Engineer: How does a small protein grip a surface where greasy patches sit among acidic and polar groups? That is the problem posed by this site on a Myb/SANT-like domain-containing protein from Oleaceae, and the candidate is a 63-residue minibinder.

The target sequence is: MEAMSWSDQNEHVFIGILYDDVKVGKLHCSTFTKDDWGKINQEMIVVTKSDFGIERLKGKWNCLRNVHRLFSDLLGHTGVTWDPNTNQVNAIEEIWQHFFTINKRNHTTFRREGCKHYELLGEIFSGSTTTEGLGNVSTQLPPTS

The starting binder is: NPLSEDTRYLALRERLAKLPTEELERIVEEMARDPGRLASYERAAVYQVLRAKRREAAEEAAQ

In silico complex, binder last:
Amino acid sequence: MEAMSWSDQNEHVFIGILYDDVKVGKLHCSTFTKDDWGKINQEMIVVTKSDFGIERLKGKWNCLRNVHRLFSDLLGHTGVTWDPNTNQVNAIEEIWQHFFTINKRNHTTFRREGCKHYELLGEIFSGSTTTEGLGNVSTQLPPTS
Amino acid sequence: NPLSEDTRYLALRERLAKLPTEELERIVEEMARDPGRLASYERAAVYQVLRAKRREAAEEAAQ
């Protein structure tokens, strides 16, 4: 699913659209309406010149949500640190082996390169107060830098 | 300590939002001719601001 037509730039465009729609209050009960998905798809076509289709957009949405949840769980563990500027995650081998038993694929990626777009995904998926945008977010995202 | 890419992306969007739509369209054309000139997050910011301006204009025309 993700391998088809999902360039880094198209992914970033999608995240930007999601971010803006969440900020204006379109996300209700952790979901967008059918009408909202149609509008998101049209906006993706205009910008990317590619018709991903609503099902591929929903699939990517679910993938991004899962990645955000897994990385948040990782960062919540005692002994794990993250530098948002380099996207480096530091932990001892025992901790990594523990997370590999939970989900090896994602945690191998996190060990190698962190979580791309983690702060933006937090604004989309965390469900915290809408008055705490990234510009004023010292307490919204990861526990340490 | 440099800022995260996400923070730089959002800051850039705020600055780009002050430009008229026509200027953003010229930037998009320049990016098409030389995509390596800007970082990926910078190109995404340009597209998103242009999208937001066009969406707002379409909403106004529909009133």

Analyst: Every structure and binding change here is a computational prediction, with nothing measured. The binder's opening loop lies by target Pro84 and Asn85, and helix 1 reaches target Tyr19 and Leu120. Helix 3 runs across the target helix bearing Gln9, His12 and Asp20, and on toward target Glu43 and Val47.

Engineer: Call the best binder so far the parent. Should its Thr7→Ala + Tyr47→Leu mutant be considered a downgrade?

Analyst: No, a predicted upgrade, and it becomes the parent. In helix 3, Leu47 keeps the tyrosine's contact with target Val47 and adds target Gln9, while binder Gln48 gains contacts with target Ile17 and Asp20. Helix 1's Thr7 only grazes target Glu119, so alanine gives up little. The compact leucine may fit better, but the substitutions share the credit.

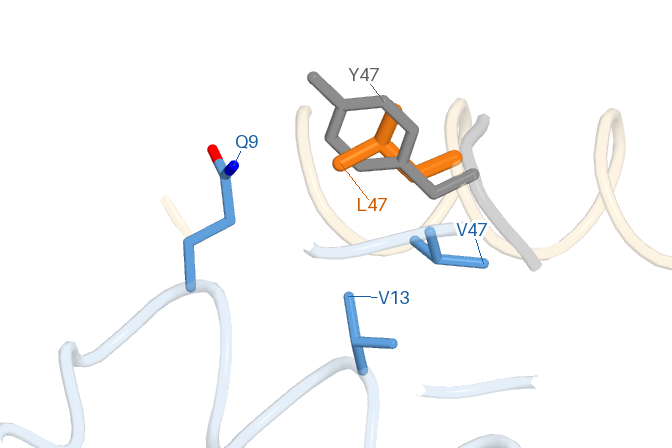
Tyr47→Leu near target Gln9, Val13 and Val47, with the old side chain gray, the new one orange and target residues blue. In every panel, a dashed line is a polar contact in that particular model; the text goes by what most predictions agree on, which may be fewer bonds.

Engineer: Is binding preserved, improved or reduced following Asp6→Glu + Leu10→Tyr + Arg51→Ala?

Analyst: Sharply reduced in the prediction, with no reliable pose. In the parent's helix 1, Asp6 hydrogen-bonds to the backbone of target Glu119 and Leu120, and Leu10 rests against target Tyr19 and Leu120. Helix 3's Arg51 pairs with target Asp20 and Glu43, which alanine cannot do. Any of these changes could be responsible.

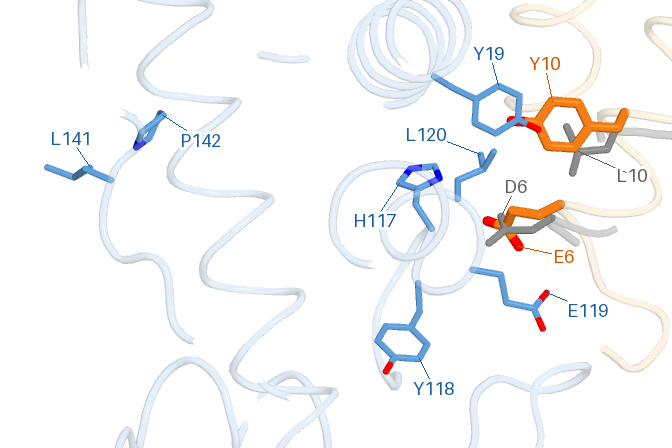
Asp6→Glu + Leu10→Tyr near target Tyr19, His117, Glu119 and Leu120.

Engineer: Judge Asp6→Ile + Gln48→Lys: does binding drop?

Analyst: Yes, predicted binding drops steeply, and the placement is uncertain. Isoleucine cannot make Asp6's side-chain hydrogen bonds. Lysine replaces a helix 3 amide that bonds to target Asp20 and the Gly16 backbone, and its charge may sit badly beside target Ile17. The two effects cannot be separated.

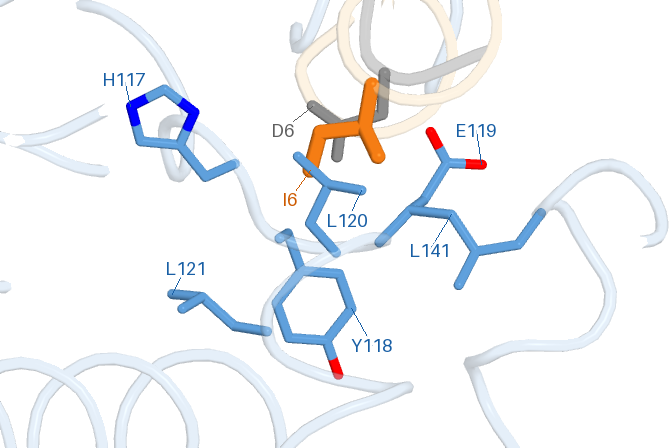
Asp6→Ile, laid onto the parent's pose, near target His117, Glu119 and Leu120.

Engineer: Does Gln48→Glu + Arg55→Lys retain less affinity than the parent?

Analyst: Yes, far less is expected, and no convincing complex emerges. Glutamate would put a negative charge by target Asp20, where glutamine can donate a hydrogen bond. Further along helix 3, lysine keeps Arg55's charge but may not reproduce its salt bridge to target Glu43.

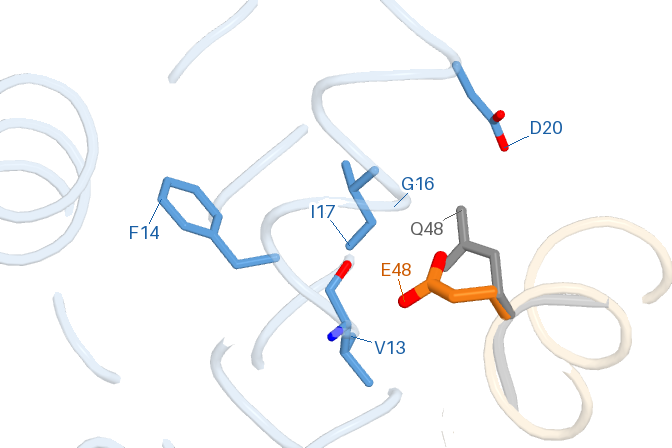
Gln48→Glu, laid onto the parent's pose, near target Gly16, Ile17 and Asp20.

Engineer: Is Leu3→Ala + Leu10→Tyr + Glu14→Asp worth synthesizing for tighter binding?

Analyst: No, it is predicted to bind much worse, with no dependable pose. Loop residue Leu3 only brushes target Asn85, and helix 1's Glu14 has no lasting contact. Suspicion falls on tyrosine crowding Leu10's place against target Tyr19 and Leu120, though aspartate could also weaken the helix.

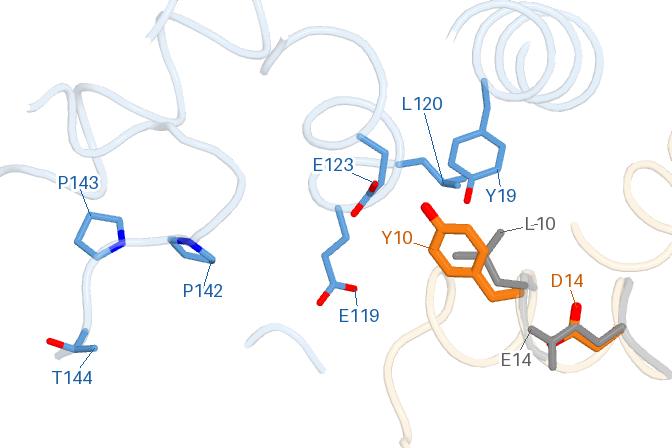
Leu10→Tyr + Glu14→Asp near target Tyr19, Glu119, Leu120 and Glu123.

Engineer: Would Arg37→Gly be a downgrade?

Analyst: No, a computed upgrade, so this mutant is the new parent. Neither residue holds a steady target contact from this loop, yet the pose shifts. Binder Tyr41 settles on target His12 and Arg51 on target Val46, while Gln48 loses its hydrogen bonds and its contact with target Ile17. Glycine's flexibility may let helix 3 reseat, but the contacts alone do not explain the gain.

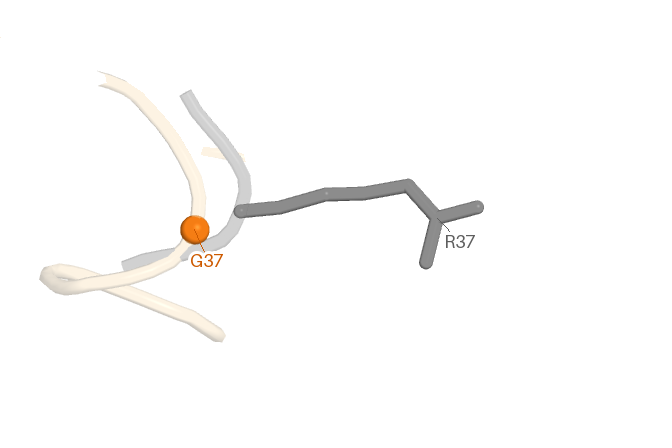
Arg37→Gly, with no target residue close enough to be drawn.

Engineer: Does Leu3→Pro preserve, improve or reduce binding?

Analyst: It reduces modelled binding. Both residues merely skim target Asn85. Binder Arg51 trades target Val46 for Ile17, and Leu47 and Gln48 pick up contacts, so there is no obvious cause at the interface. Proline may restrict the opening loop unfavorably.

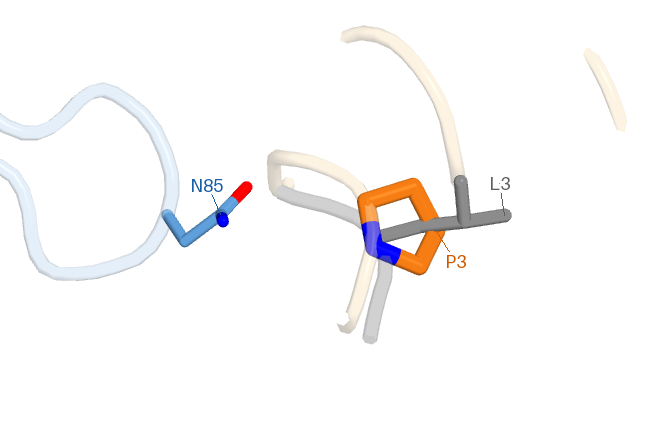
Leu3→Pro near target Asn85, with the old binder laid onto the new pose.

Engineer: Does binding drop with Pro2→Asp + Ser40→His + Tyr41→Asn?

Analyst: Yes, the predicted drop is large, and the binder shifts. Position 2 in the opening loop loses its backbone hydrogen bond to target Asn85. In helix 3, Ser40's packing on target Asp8 and Tyr41's on target His12 both dwindle to glancing contacts. Losing the aromatic ring plausibly matters, but it is not tested alone.

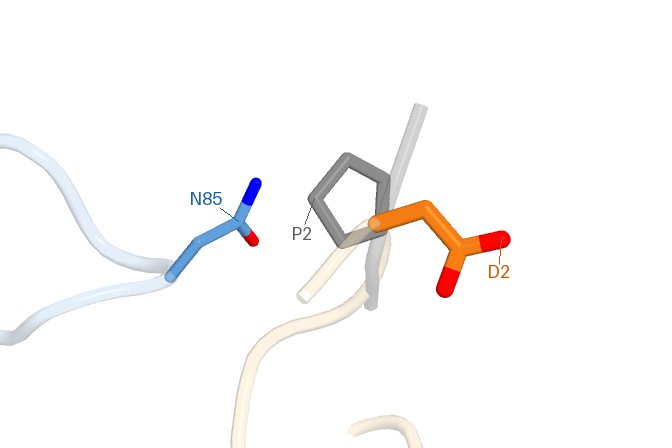
Pro2→Asp beside target Asn85.

Engineer: Does Asp6→Ser retain less affinity?

Analyst: No, predicted affinity is about the same, and the parent stays. Serine keeps contact with target Leu120 but gives up the backbone hydrogen bonds and the packing on target His117 and Glu119. It also removes a negative charge close to that glutamate, which may offset the loss.

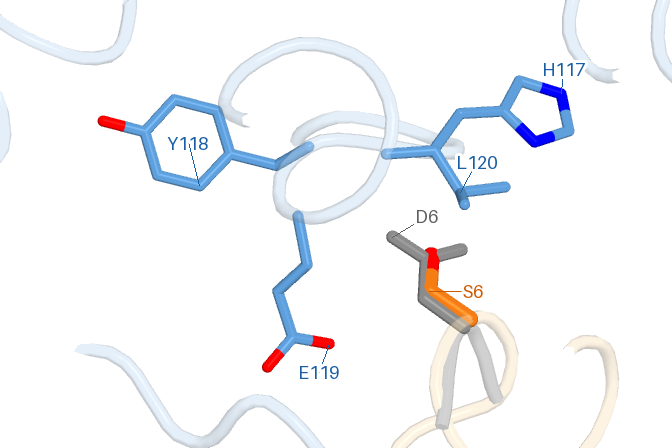
Asp6→Ser near target His117, Tyr118, Glu119 and Leu120.

Engineer: Is Asp6→Ser + Ser40→Pro worth making for a tighter binder?

Analyst: Probably not, as computed binding looks unchanged. Ser6 again keeps only target Leu120, while Pro40 touches target Gln9 as well as Asp8. Proline is often tolerated near the start of a helix, which may apply here, but it brings no evident advantage.

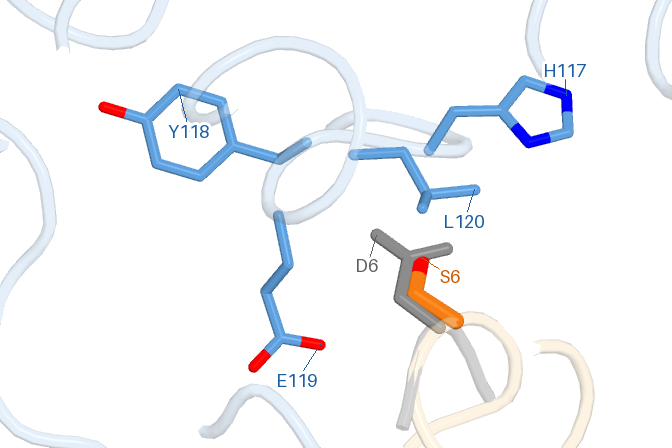
Asp6→Ser near target His117, Glu119 and Leu120.

Engineer: Should Pro2→Met + Tyr9→Arg + Leu10→Tyr count as a downgrade?

Analyst: Yes, a severe predicted downgrade. The binder adopts a different pose in which none of these positions keeps a steady contact. In the parent, helix 1's Tyr9 lies against target His12 and Leu120, with Leu10 also on Leu120. Adding charge and bulk there probably spoils a hydrophobic patch, although Leu10→Tyr only ever appears alongside other substitutions.

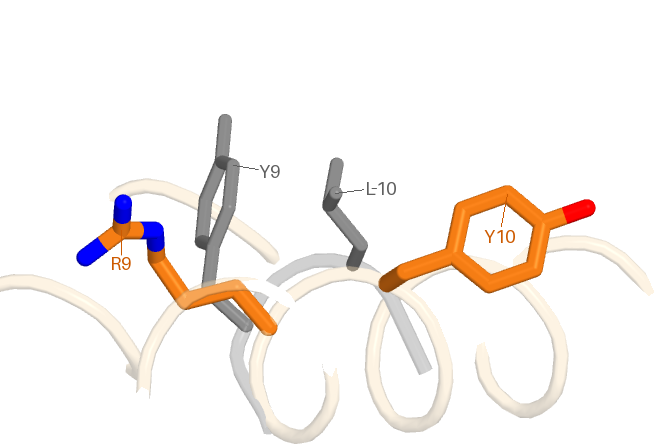
Tyr9→Arg + Leu10→Tyr, with the old binder laid onto the new pose and no target residue close enough to be drawn.

Engineer: Is binding preserved, improved or reduced after Pro2→Met + Arg43→Lys?

Analyst: Reduced, by prediction. Met2 keeps the backbone bond to target Asn85. In helix 3, Lys43 still lies against target Gln9 but lacks arginine's hydrogen bond to it. Binder Tyr41 also leaves target His12, while Arg51 exchanges target Val46 for Ile17 and Asp20. The lysine is the likelier culprit, though it is not isolated.

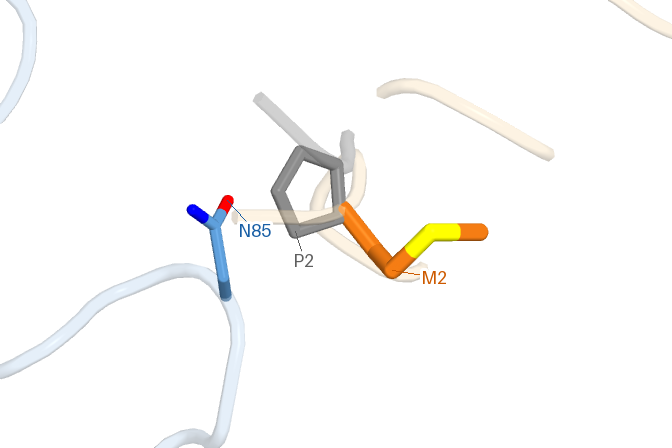
Pro2→Met beside target Asn85.

Engineer: Judge Tyr9→Leu: does binding drop?

Analyst: Yes, modelled binding falls heavily, leaving no trustworthy pose. This single substitution shows that the design depends on Tyr9. Leucine is hydrophobic too, so the position seems to need the reach and flat ring with which tyrosine spans target His12 and Leu120.

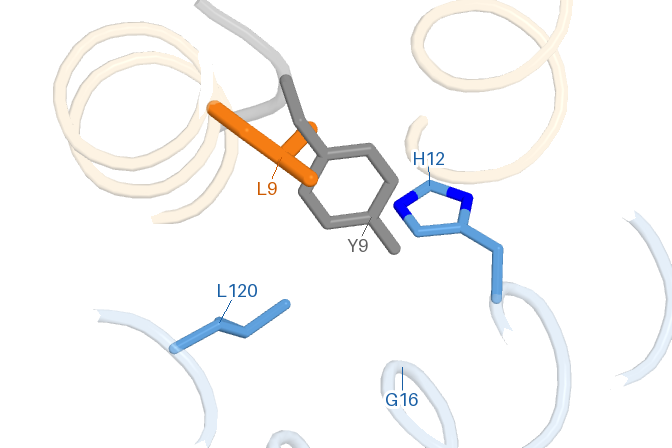
Tyr9→Leu near target His12, Gly16 and Leu120.

Engineer: Does Ser4→Pro + Tyr9→His + Arg55→Gln hold less affinity than the parent?

Analyst: Yes, much less is predicted, and the docking is unresolved. In the opening loop, Ser4 bonds to target Asn85 through its backbone and also to target Glu119, but proline has neither an amide hydrogen nor a hydroxyl. Histidine offers a smaller, more polar ring than Tyr9, and glutamine cannot form Arg55's salt bridge to target Glu43. Each could contribute.

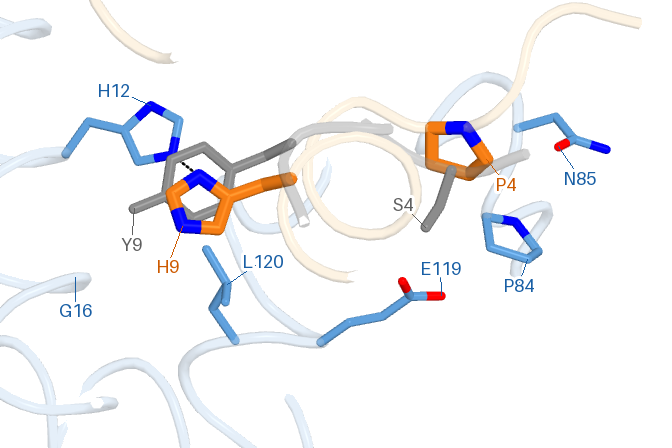
Ser4→Pro + Tyr9→His near target His12, Pro84, Asn85, Glu119 and Leu120.

Engineer: Would Asp6→Glu + Leu47→Gly + Arg51→Lys be worth synthesizing?

Analyst: No, it is expected to bind far worse, with no credible placement. Glycine removes Leu47's packing on target Gln9 and Val47 and tends to destabilize helices. Lysine may not match Arg51, which pairs with target Glu43 while covering target Val46 and Val47. Glutamate lengthens an acid already near target Glu119. The blame cannot be divided.

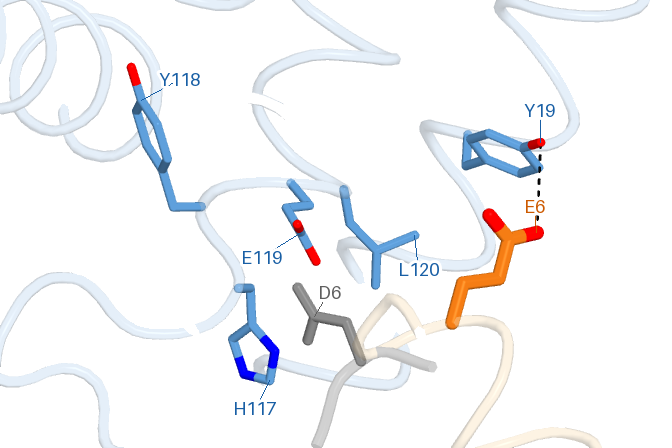
Asp6→Glu near target Tyr19, His117, Glu119 and Leu120.

Engineer: Is Pro2→Ile a step down from the parent?

Analyst: No, essentially a lateral move in the prediction, so the parent is kept. Isoleucine packs against target Asn85 in place of the backbone hydrogen bond, suggesting that this particular bond is replaceable.

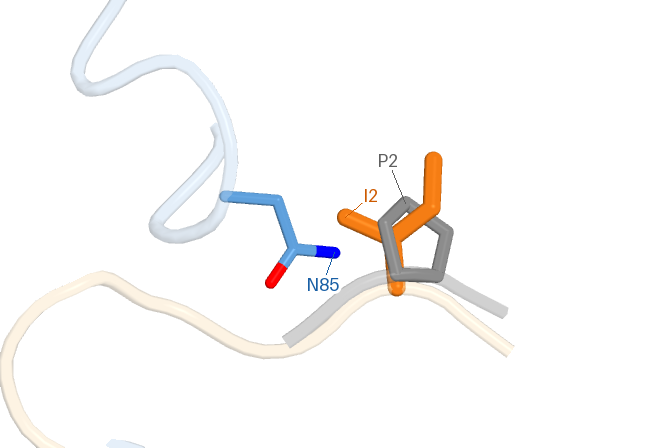
Pro2→Ile beside target Asn85.

Engineer: Does Arg43→Met leave binding preserved, improved or reduced?

Analyst: Greatly reduced, as modelled. Methionine still touches target Gln9 but loses the hydrogen bond. Binder Arg51 leaves target Val46, and its new salt bridge to target Asp20 does not compensate, nor does Gln48's bond to the same residue. Together with the lysine mutant, this suggests that arginine's guanidinium group supplies something that neither length nor charge alone does.

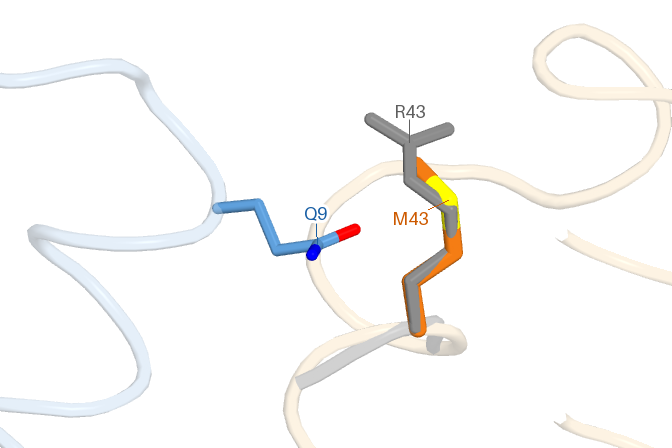
Arg43→Met beside target Gln9.

Engineer: Does binding drop with Leu3→Asn + Gln48→Leu + Glu60→Arg?

Analyst: No, predicted binding climbs, and these substitutions are kept. Leu48 retains glutamine's packing on target Val13 and Gly16 and adds target Ile17, a sensible match for a nonpolar patch. Asn3 hardly touches target Asn85, but binder Asn1 now meets target Pro84 and takes over from Pro2 in bonding to Asn85. Arg60, late in helix 3, makes no steady contact. Leucine is an appealing explanation, though an unproven one.

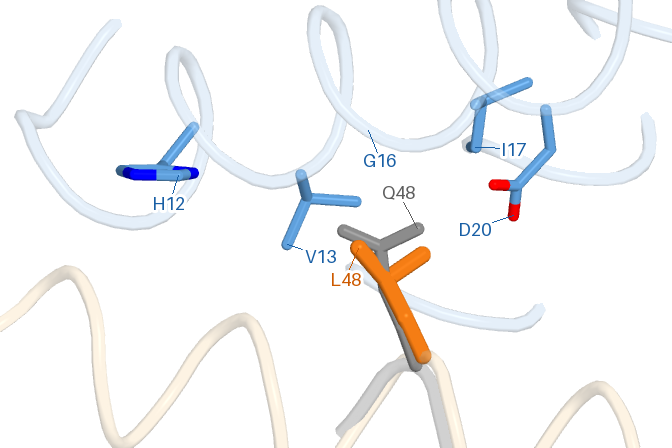
Gln48→Leu near target Val13, Gly16, Ile17 and Asp20.

Engineer: Which design is best overall?

Analyst: That one, carrying Leu3→Asn + Thr7→Ala + Arg37→Gly + Tyr47→Leu + Gln48→Leu + Glu60→Arg. It is predicted to bind far better than the starting design, with a confidently modelled interface.

Its sequence is: NPNSEDARYLALRERLAKLPTEELERIVEEMARDPGGLASYERAAVLLVLRAKRREAAERAAQ

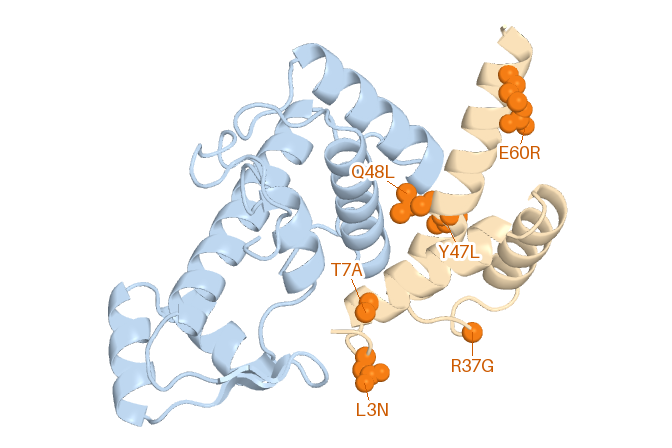
The whole final complex, with the target pale blue, the binder pale orange and side chains that differ from the start as orange spheres.

Engineer: So what does this target want from a binder?

Analyst: The predictions most clearly favor binder Tyr9 across target His12 and Leu120, and binder Arg43 hydrogen-bonded to target Gln9. Less directly, they favor leucines at binder positions 10, 47 and 48 over the nonpolar patches, and binder Tyr41 on target His12. Around these, the best model pairs binder Arg13 with target Asp20, and binder Arg51 and Arg55 with target Glu43, while binder Ser4 bonds to target Asn85 and Glu119.

Glycine is favored at binder loop position 37, position 6 accepts aspartate or serine, and position 2 tolerates isoleucine. The predictions argue against leucine at binder position 9, methionine at 43 and proline at 3. On weaker evidence from combined substitutions, they also discourage tyrosine at 10, a charge at 48, and trading the interface arginines for lysine.